An isoleucine on a target helix lies at the heart of this binding site, with other hydrophobic side chains around it and several acidic ones nearby. The target is a carrier domain-containing protein from Bacillota, possibly a single domain of it, and the binder is a 79-residue minibinder. All structures and changes in binding here are computed, not measured.

Target sequence: MNIKKYEVYKMMANILNVEINQISKINYDDDFANYGMTSILAIKLVVMLEEKYNFEFHDSDLLFDKFNTFNKLFALLESY

Starting binder: PSREELVEALAEEILENPDSEEGRVLAKQAYKELLAEKKARREAGEEEEEETEEEIEEQFLARFKQVVIEALKKALENQ

Modelled complex:
């Protein structure tokens, strides 16, 4: 699918309750857990992505380790 | 231990380890149900106060536990 990175940054900023420019500075290989993302908060991200882009993640792709960095997340989204 | 006590113990184990495939599926279901319920109330014209993130999280976890318990009960009934 075609993903605009800025839209994902907005979702992350909302979930973590921080300014979007703090999200845009995150190293793309850095674990989101280092910025306060928990397994529970990651469910909010999953649902926001599915609703925004009108798809459903496969069950195995719901594991946080599958998308806990921007590089993993964007690669995962490209596969849908 | 009673069936209810067993179900409760298993549910607590799942809630404490939410990063399993089964747990993630059930957590996603619970969150989507919560959002759908809030949307339905809004569309029915009910007044809603703005909720804190803490209050929303509490509602989510309560719904998650409910969904897990129902799934376990169904699994035990449909052997």
């Amino acid at each position: 699918m075609n993903i605009k990175k800025y839209e994902v940054y907005k979702m992350m900023a909302n979930i973590l309750n921080v300014e979007i420019n703090q999200i845009s500075k995150i190293n793309y290989d850095d674990d989101f857990a280092n910025y306060g993302m928990t397994s529970i908060l990651a469910i909010k991200l999953v649902v926001m992505l599915e609703e925004k882009y009108n798809f459903e993640f496969h069950d195995s792709d719901l594991l946080f380790d599958k998308f806990n960095t921007f590089n993993k997340l964007f690669a995962l989204l490209e596969s849908y | 231990p009673s069936r209810e006590e067993l179900v409760e113990a298993l549910a607590e184990e799942i809630l404490e380890n939410p990063d399993s495939e089964e747990g993630r599926v059930l957590a996603k279901q619970a969150y989507k149900e919560l959002l759908a319920e809030k949307k339905a109330r809004r569309e029915a014209g009910e007044e809603e106060e703005e909720e804190t993130e803490e209050e929303i999280e509490e509602q989510f976890l309560a719904r998650f536990k409910q969904v897990v318990i129902e799934a376990l009960k169904k699994a035990l009934e449909n052997q």

That isoleucine is target Ile43. At the start, binder helix 2 meets it with Arg24, Ala27 and Tyr31, while helix 3 adds Phe60, which also touches target Ile40. Each round makes replacements in the reference, the best design so far.

## Round 1

Is D19M+E21Q+R24M expected to enhance affinity, reduce it or leave it unchanged?

Prediction: Enhance it. This variant becomes the reference.

Binder Arg24 hydrogen-bonds to the backbone of target Ser39 and Leu62, but holds a charge in hydrophobic surroundings. Met24 gives up those bonds and lies against target Ile43, Leu62, Leu63 and Phe64. Binder Gln21 keeps the packing of Glu21 without placing a negative charge beside target Asp59. In the binder's loop, Met19 trades a hydrogen bond to the backbone of target Phe64 for contact with Ser39 and Ile40. Better hydrophobic matching and less repulsion are plausible causes, though their shares cannot be separated.

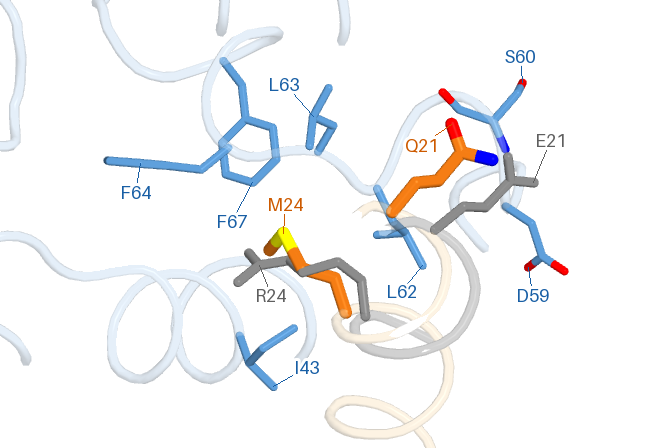
R24M and E21Q are shown near target Ile43, Asp59, Leu62 and Phe64, with old side chains gray, new ones orange and target residues blue. Only one of the repeated predictions is pictured each time, with dashes for its possible hydrogen bonds; a bond that most other predictions lack is treated as absent in the text.

## Round 2

What is the binding verdict on A27G+K32R+E77A?

Prediction: Unfavorable, with much weaker modelled binding.

Without its methyl group, binder position 27 almost loses touch with target Ile43. Binder Arg32 keeps a salt bridge to target Glu50 and exchanges Glu56 for Glu51, while position 77 in helix 3 has no lasting contact either way. Binder Met24 shifts from target Leu63 and Phe64 toward Ala42. These mixed changes identify no single cause.

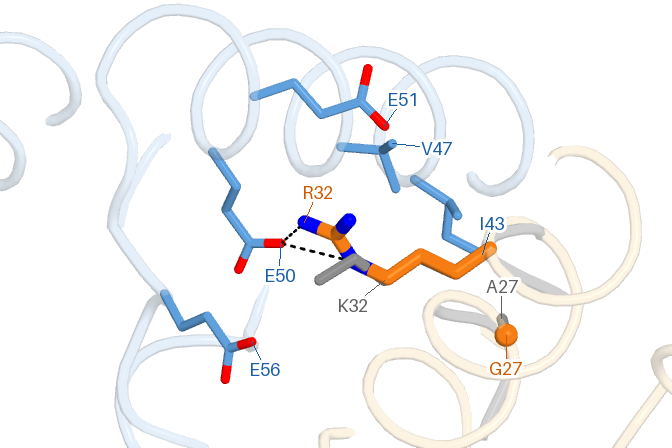
K32R and A27G are shown with target Ile43, Glu50, Glu51 and Glu56.

## Round 3

Does K32R+K39R+E43A help, hurt or make no difference?

Prediction: No real difference, so the reference stays.

Along binder helix 2, Arg32 retains the bridge to target Glu50 but loses Val47 and Glu56. Binder Arg39 gains a bridge to target Glu51, and Ala43, like the glutamate before it, stays off the interface. These charge pairs may offset each other or simply contribute little.

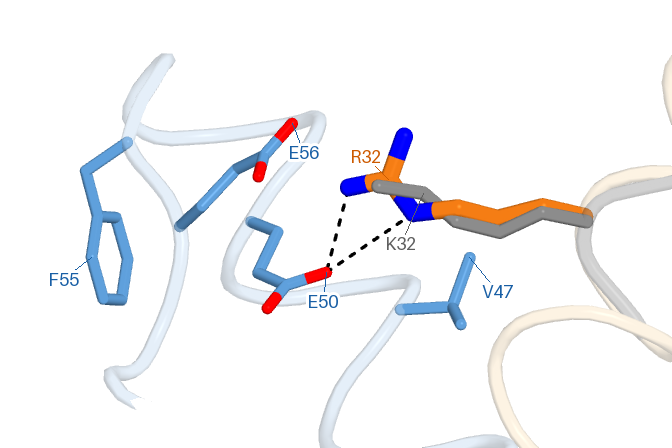
K32R is shown with target Val47, Glu50 and Glu56.

## Round 4

Can M24E+A27G+K32R out-bind the reference in the model?

Prediction: No, it falls far short.

The binder cannot be placed reliably, so its new contacts are unknown. A likely liability is binder Glu24, which would bring a carboxylate among target Ile43, Leu62, Leu63 and Phe64. Stripping water from a charge is costly without a polar partner.

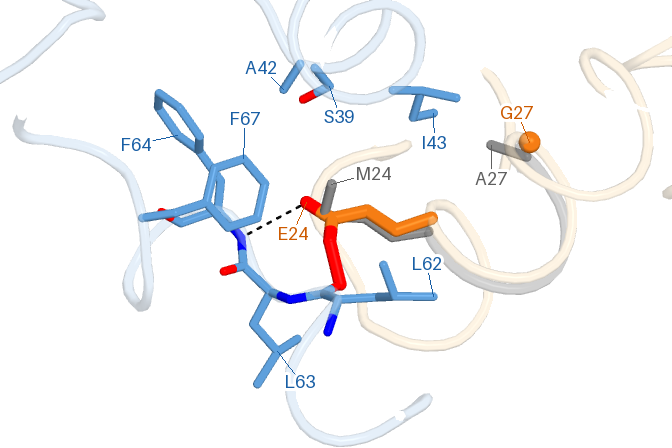
M24E and A27G are shown with target Ile43, Leu62, Leu63 and Phe64.

## Round 5

Is M24V+L61Y enhancing, neutral or detrimental for computed affinity?

Prediction: Detrimental.

Of methionine's partners, the short, branched Val24 of the binder keeps only target Leu62. In helix 3, binder Tyr61 touches target Ile40 as leucine does. Binder Val25 also loses target Leu62, and binder Lys32 its bridge to Glu50. Position 24 seems to need reach as well as hydrophobicity.

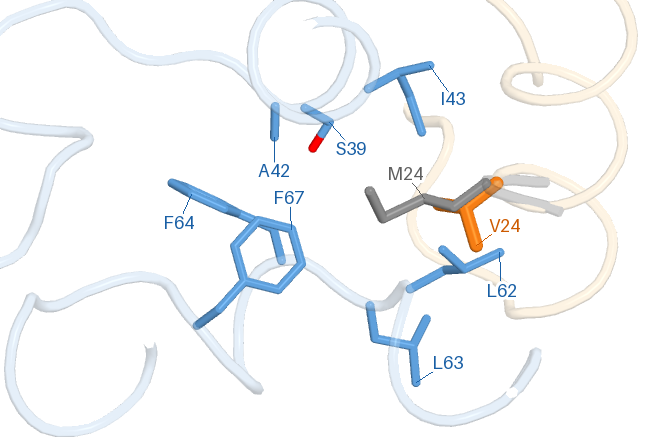
M24V is shown with target Ile43, Leu62, Leu63 and Phe64.

## Round 6

What is the verdict on S20K+Y31I+E53D?

Prediction: Unfavorable, with far weaker binding expected.

No dependable complex emerges. In the reference, binder Tyr31 spans target Ile43, Lys44 and Val47, binder Glu53 pairs with that lysine, and binder Ser20 only grazes target Leu62 and Leu63. Losing the broad aromatic ring is a reasonable suspect, though the long, charged Lys20 could also disturb the binder's loop.

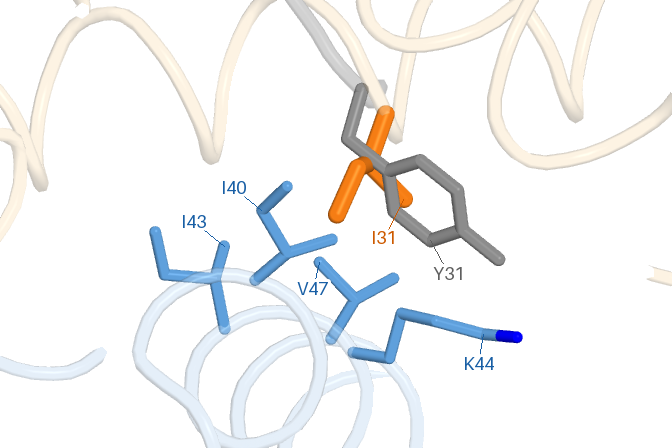
Y31I is shown with target Ile40, Ile43, Lys44 and Val47.

## Round 7

How does A27G+K32R rate: helpful, harmful or neutral?

Prediction: Harmful.

Binder Gly27 again scarcely reaches target Ile43, Arg32 bridges to target Glu50 and Glu51, and Met24 leaves target Leu63 and Phe64 for Ala42. The setback is smaller than in round 2, which differs only by E77A. That replacement therefore appears costly in this setting, for reasons the contacts do not reveal.

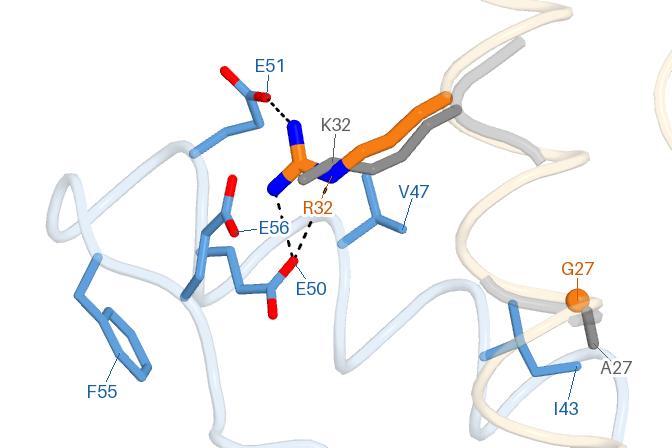
K32R and A27G are shown with target Ile43, Val47, Glu50 and Glu51.

## Round 8

Is Q21I+K28Y+F60Y expected to out-bind the reference?

Prediction: No, it trails by a wide margin.

The model finds no trustworthy arrangement. In the reference, binder Lys28 lays its chain along target Ile43, Val46 and Leu62 and pairs its charge with Glu50, a double role tyrosine cannot fill. Binder Tyr60 would add a hydroxyl near target Ile40 and Ile43, and Ile21 a nonpolar group beside target Asp59. Any of these could contribute.

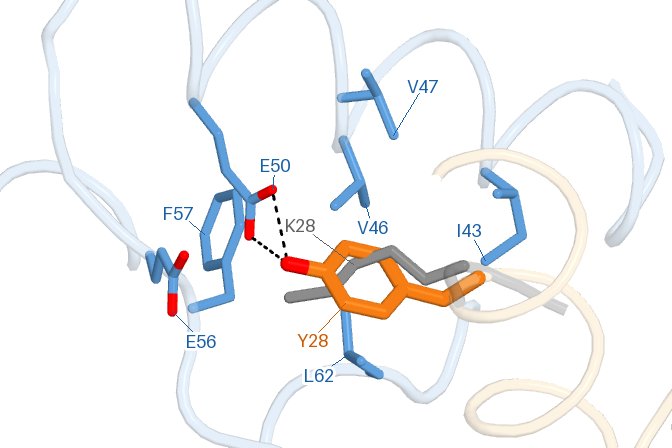
K28Y is shown with target Ile43, Val46, Glu50 and Leu62.

## Round 9

How should the effect of Q21V+F60H+L61A on modelled affinity be classified?

Prediction: Detrimental.

Binder Val21 keeps target Asp59 and Ser60 and adds Leu63. In binder helix 3, however, the more polar His60 retains only target Ile43, and the small Ala61 no longer reaches Ile40. Reduced cover of that isoleucine may explain the loss, although binder Met24 also slips off target Leu63 and Phe64.

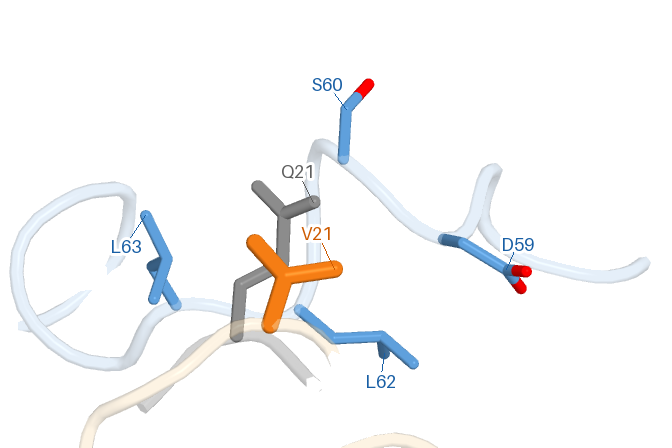
Q21V is shown with target Asp59, Ser60, Leu62 and Leu63.

## Round 10

What is the binding verdict on K32R+E53D?

Prediction: Indifferent, with no real change expected.

Binder Arg32 bridges to target Glu50 and Glu51 while giving up Val47 and Glu56. The shorter Asp53 in binder helix 3 loses the bridge to target Lys44. That bridge looks dispensable, which points suspicion in round 6 toward Y31I or S20K.

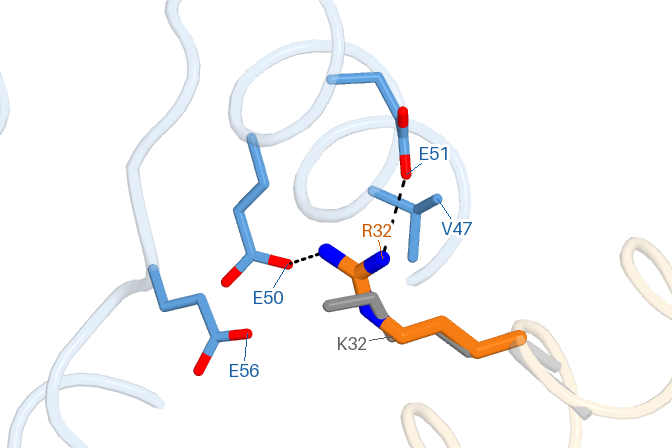
K32R is shown with target Val47, Glu50, Glu51 and Glu56.

## Round 11

Does A27G+F64K help, hurt or make no difference?

Prediction: It helps. Both replacements join those of round 1 in the new reference.

Both positions actually lose contact: binder Gly27 only brushes target Ile43, and Lys64 in helix 3 gives up phenylalanine's contact with target Ile40. The gains come in the binder's loop, where Pro18 meets target Ser39, and Met19 touches target Thr38 and forms a backbone-to-backbone hydrogen bond with target Phe64. Binder Met24 now rests against target Ala42, Ile43, Leu62 and Phe67.

The binder seems to settle differently. A27G with K32R gains no such hydrogen bond and fares worse, so the value of glycine probably depends on its companions. The credit belongs to the pair.

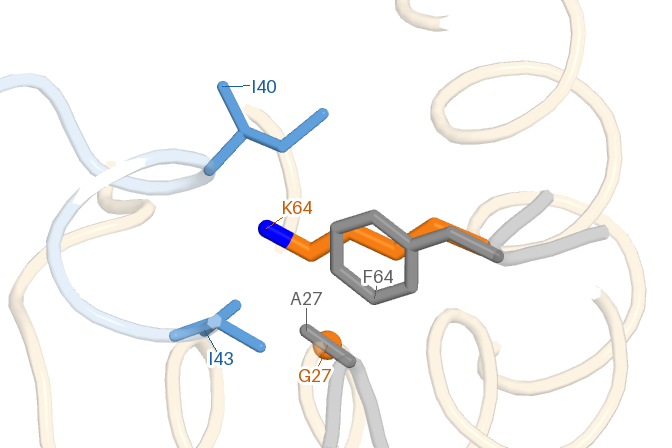
A27G and F64K are shown with target Ile40 and Ile43.

## Round 12

Can M24W+Y31E out-bind the reference in the model?

Prediction: No, it falls far short.

There is no reliable placement to inspect. Binder Trp24 may be too bulky for the space between target Ala42, Ile43, Leu62 and Phe67. Binder Glu31 could in principle pair with target Lys44, but lacks a ring to cover Ile43 and Val47.

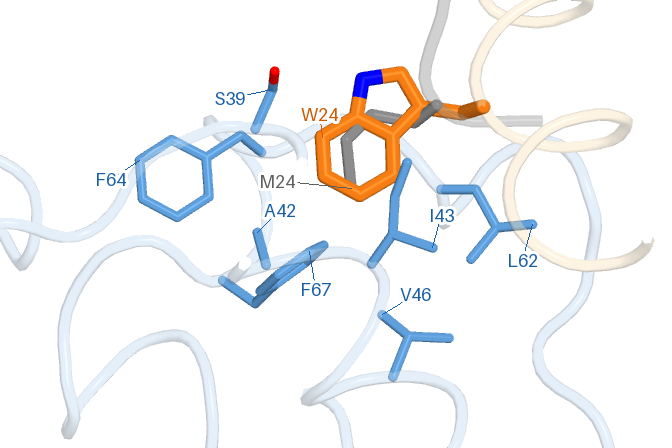
M24W is shown with target Ala42, Ile43, Leu62 and Phe67.

## Round 13

Is M24A+Y31S enhancing, neutral or detrimental for computed affinity?

Prediction: Strongly detrimental.

Again the bound arrangement is uncertain. Binder Met24 and Tyr31 flank target Ile43 in the reference, and shrinking both presumably removes much of the hydrophobic surface that helix 2 offers.

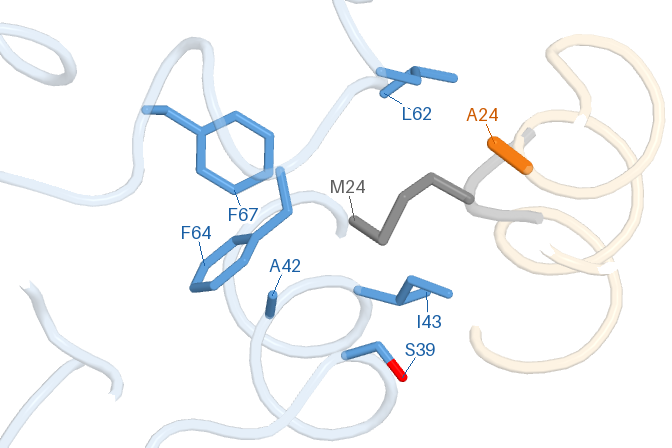
M24A is shown with target Ala42, Ile43, Leu62 and Phe67.

## Round 14

What is the verdict on M19V+V25I?

Prediction: Unfavorable, with much weaker modelled binding.

Binder Val19 keeps target Ser39 but loses Thr38 and Phe64, including the backbone hydrogen bond. Binder Ile25 retains target Asp59 and Leu62, while nearby Gln21 of the binder loses Asp59. Valine's branching next to the backbone may suit the loop poorly, though extra bulk at position 25 could also matter.

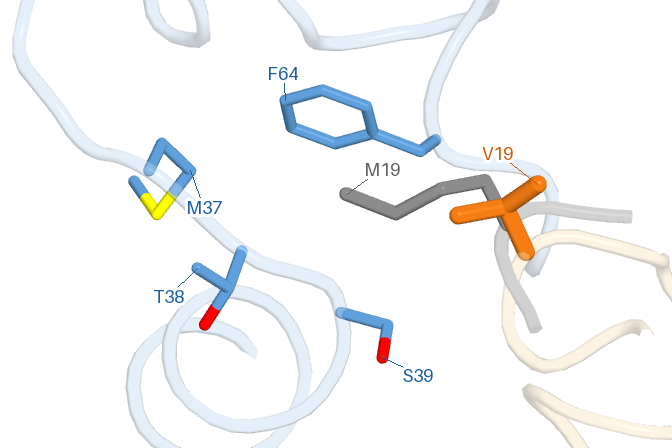
M19V is shown with target Met37, Thr38, Ser39 and Phe64.

## Round 15

How does Y31R+E57D+F60L rate: helpful, harmful or neutral?

Prediction: Very harmful.

Binder Arg31 reaches the same residues as tyrosine, but Leu60 loses target Ile43 and only skims Ile40. New contacts from binder Asp57 to target Ile40 and binder Lys32 to target Glu50 do not compensate. Aromatic rings probably cover this hydrophobic surface better than a flexible charged chain or a smaller aliphatic one.

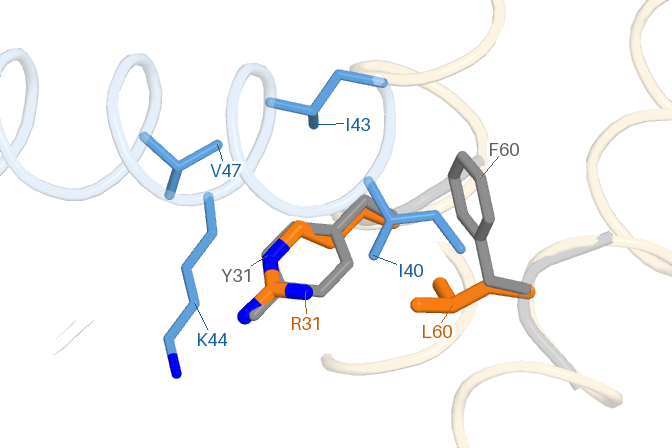
Y31R and F60L are shown with target Ile40, Ile43, Lys44 and Val47.

## Round 16

Is K32R+E53D expected to out-bind the current reference?

Prediction: No, it ties.

Binder Arg32 keeps target Val47 and adds bridges to Glu50 and Glu51, while binder position 53 has no stable partner before or after. The added bridges bring no evident benefit, perhaps because water competes for these charges.

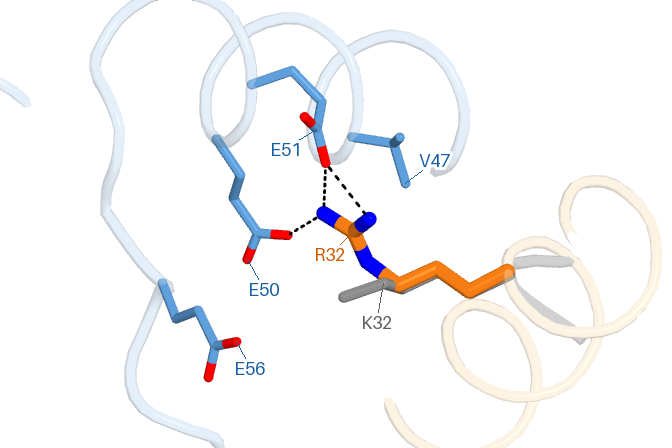
K32R is shown with target Val47, Glu50 and Glu51.

## Round 17

How should the effect of Y31I+F60I on modelled affinity be classified?

Prediction: Strongly detrimental.

Binder Ile31 holds target Ile43 but loses Lys44 and Val47, and binder Ile60 keeps only target Ile40. The backbone hydrogen bond of binder Met19 disappears too. Both replacements are hydrophobic, so the size and flat shape of the rings seem to matter at one or both positions.

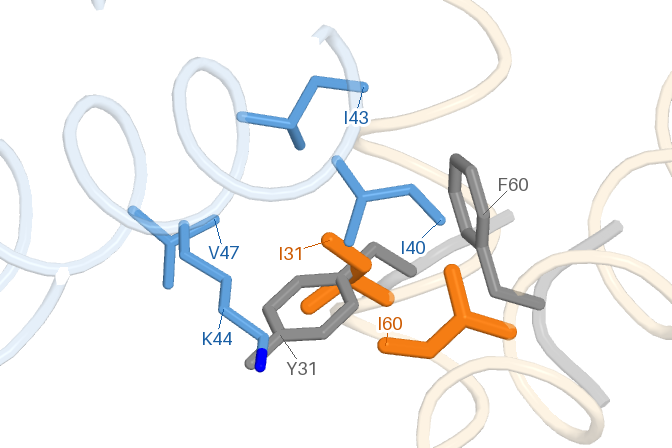
Y31I and F60I are shown with target Ile40, Ile43, Lys44 and Val47.

## Round 18

What is the binding verdict on S20N+Q21D+M24L?

Prediction: Unfavorable, with far weaker binding expected.

Binder Leu24 remains well surrounded by target Ile43, Leu62, Leu63, Phe64 and Phe67, and binder Asn20, like serine, makes only glancing contact. Binder Asp21 loses the packing against target Asp59, possibly through charge repulsion. The contacts alone do not explain so large a drop.

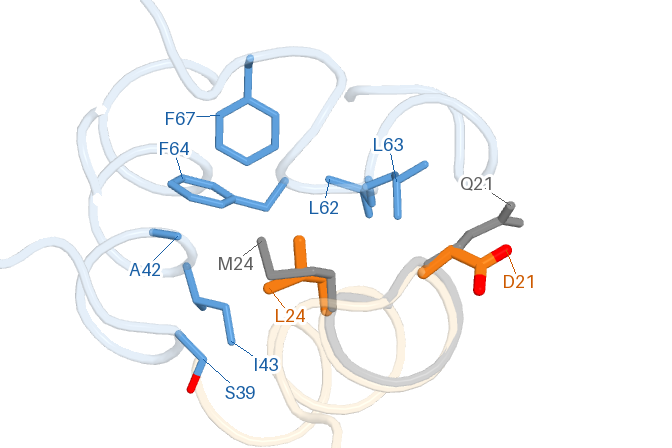
M24L and Q21D are shown with target Ile43, Leu62, Leu63 and Phe67.

## What the target wants

The best design is the reference from round 11, carrying D19M+E21Q+R24M+A27G+F64K. It is predicted to bind far better than the start, and its interface is modelled with confidence.

Final binder: PSREELVEALAEEILENPMSQEGMVLGKQAYKELLAEKKARREAGEEEEEETEEEIEEQFLARKKQVVIEALKKALENQ

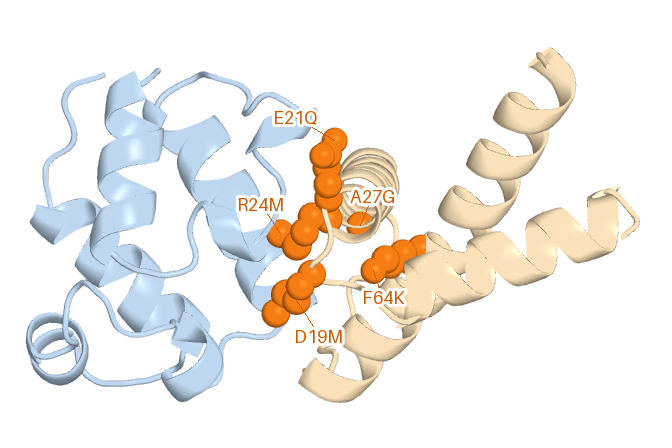
The final complex is shown with the target pale blue, the binder pale orange and side chains that differ from the start as orange spheres.

The predictions favor hydrophobic cover around target Ile43: a long, flexible methionine at binder position 24 reaching toward target Leu62 and Phe67, tyrosine at 31 across target Lys44 and Val47, and phenylalanine at 60 over target Ile40. They also favor binder Met19, with its backbone bonded to target Phe64, and neutral Gln21 beside target Asp59. Binder Val25 and Lys28 are worth keeping, the latter paired with target Glu50, while position 32 appears to accept lysine or arginine. Binder Gly27 is favored only together with Lys64.

Because replacements come in groups, these preferences are inferences. The predictions argue against charged, short or very bulky residues at binder position 24, acids at 21 and loss of the rings at 31 and 60, and they show no reward for extra salt bridges to the target's acidic edge.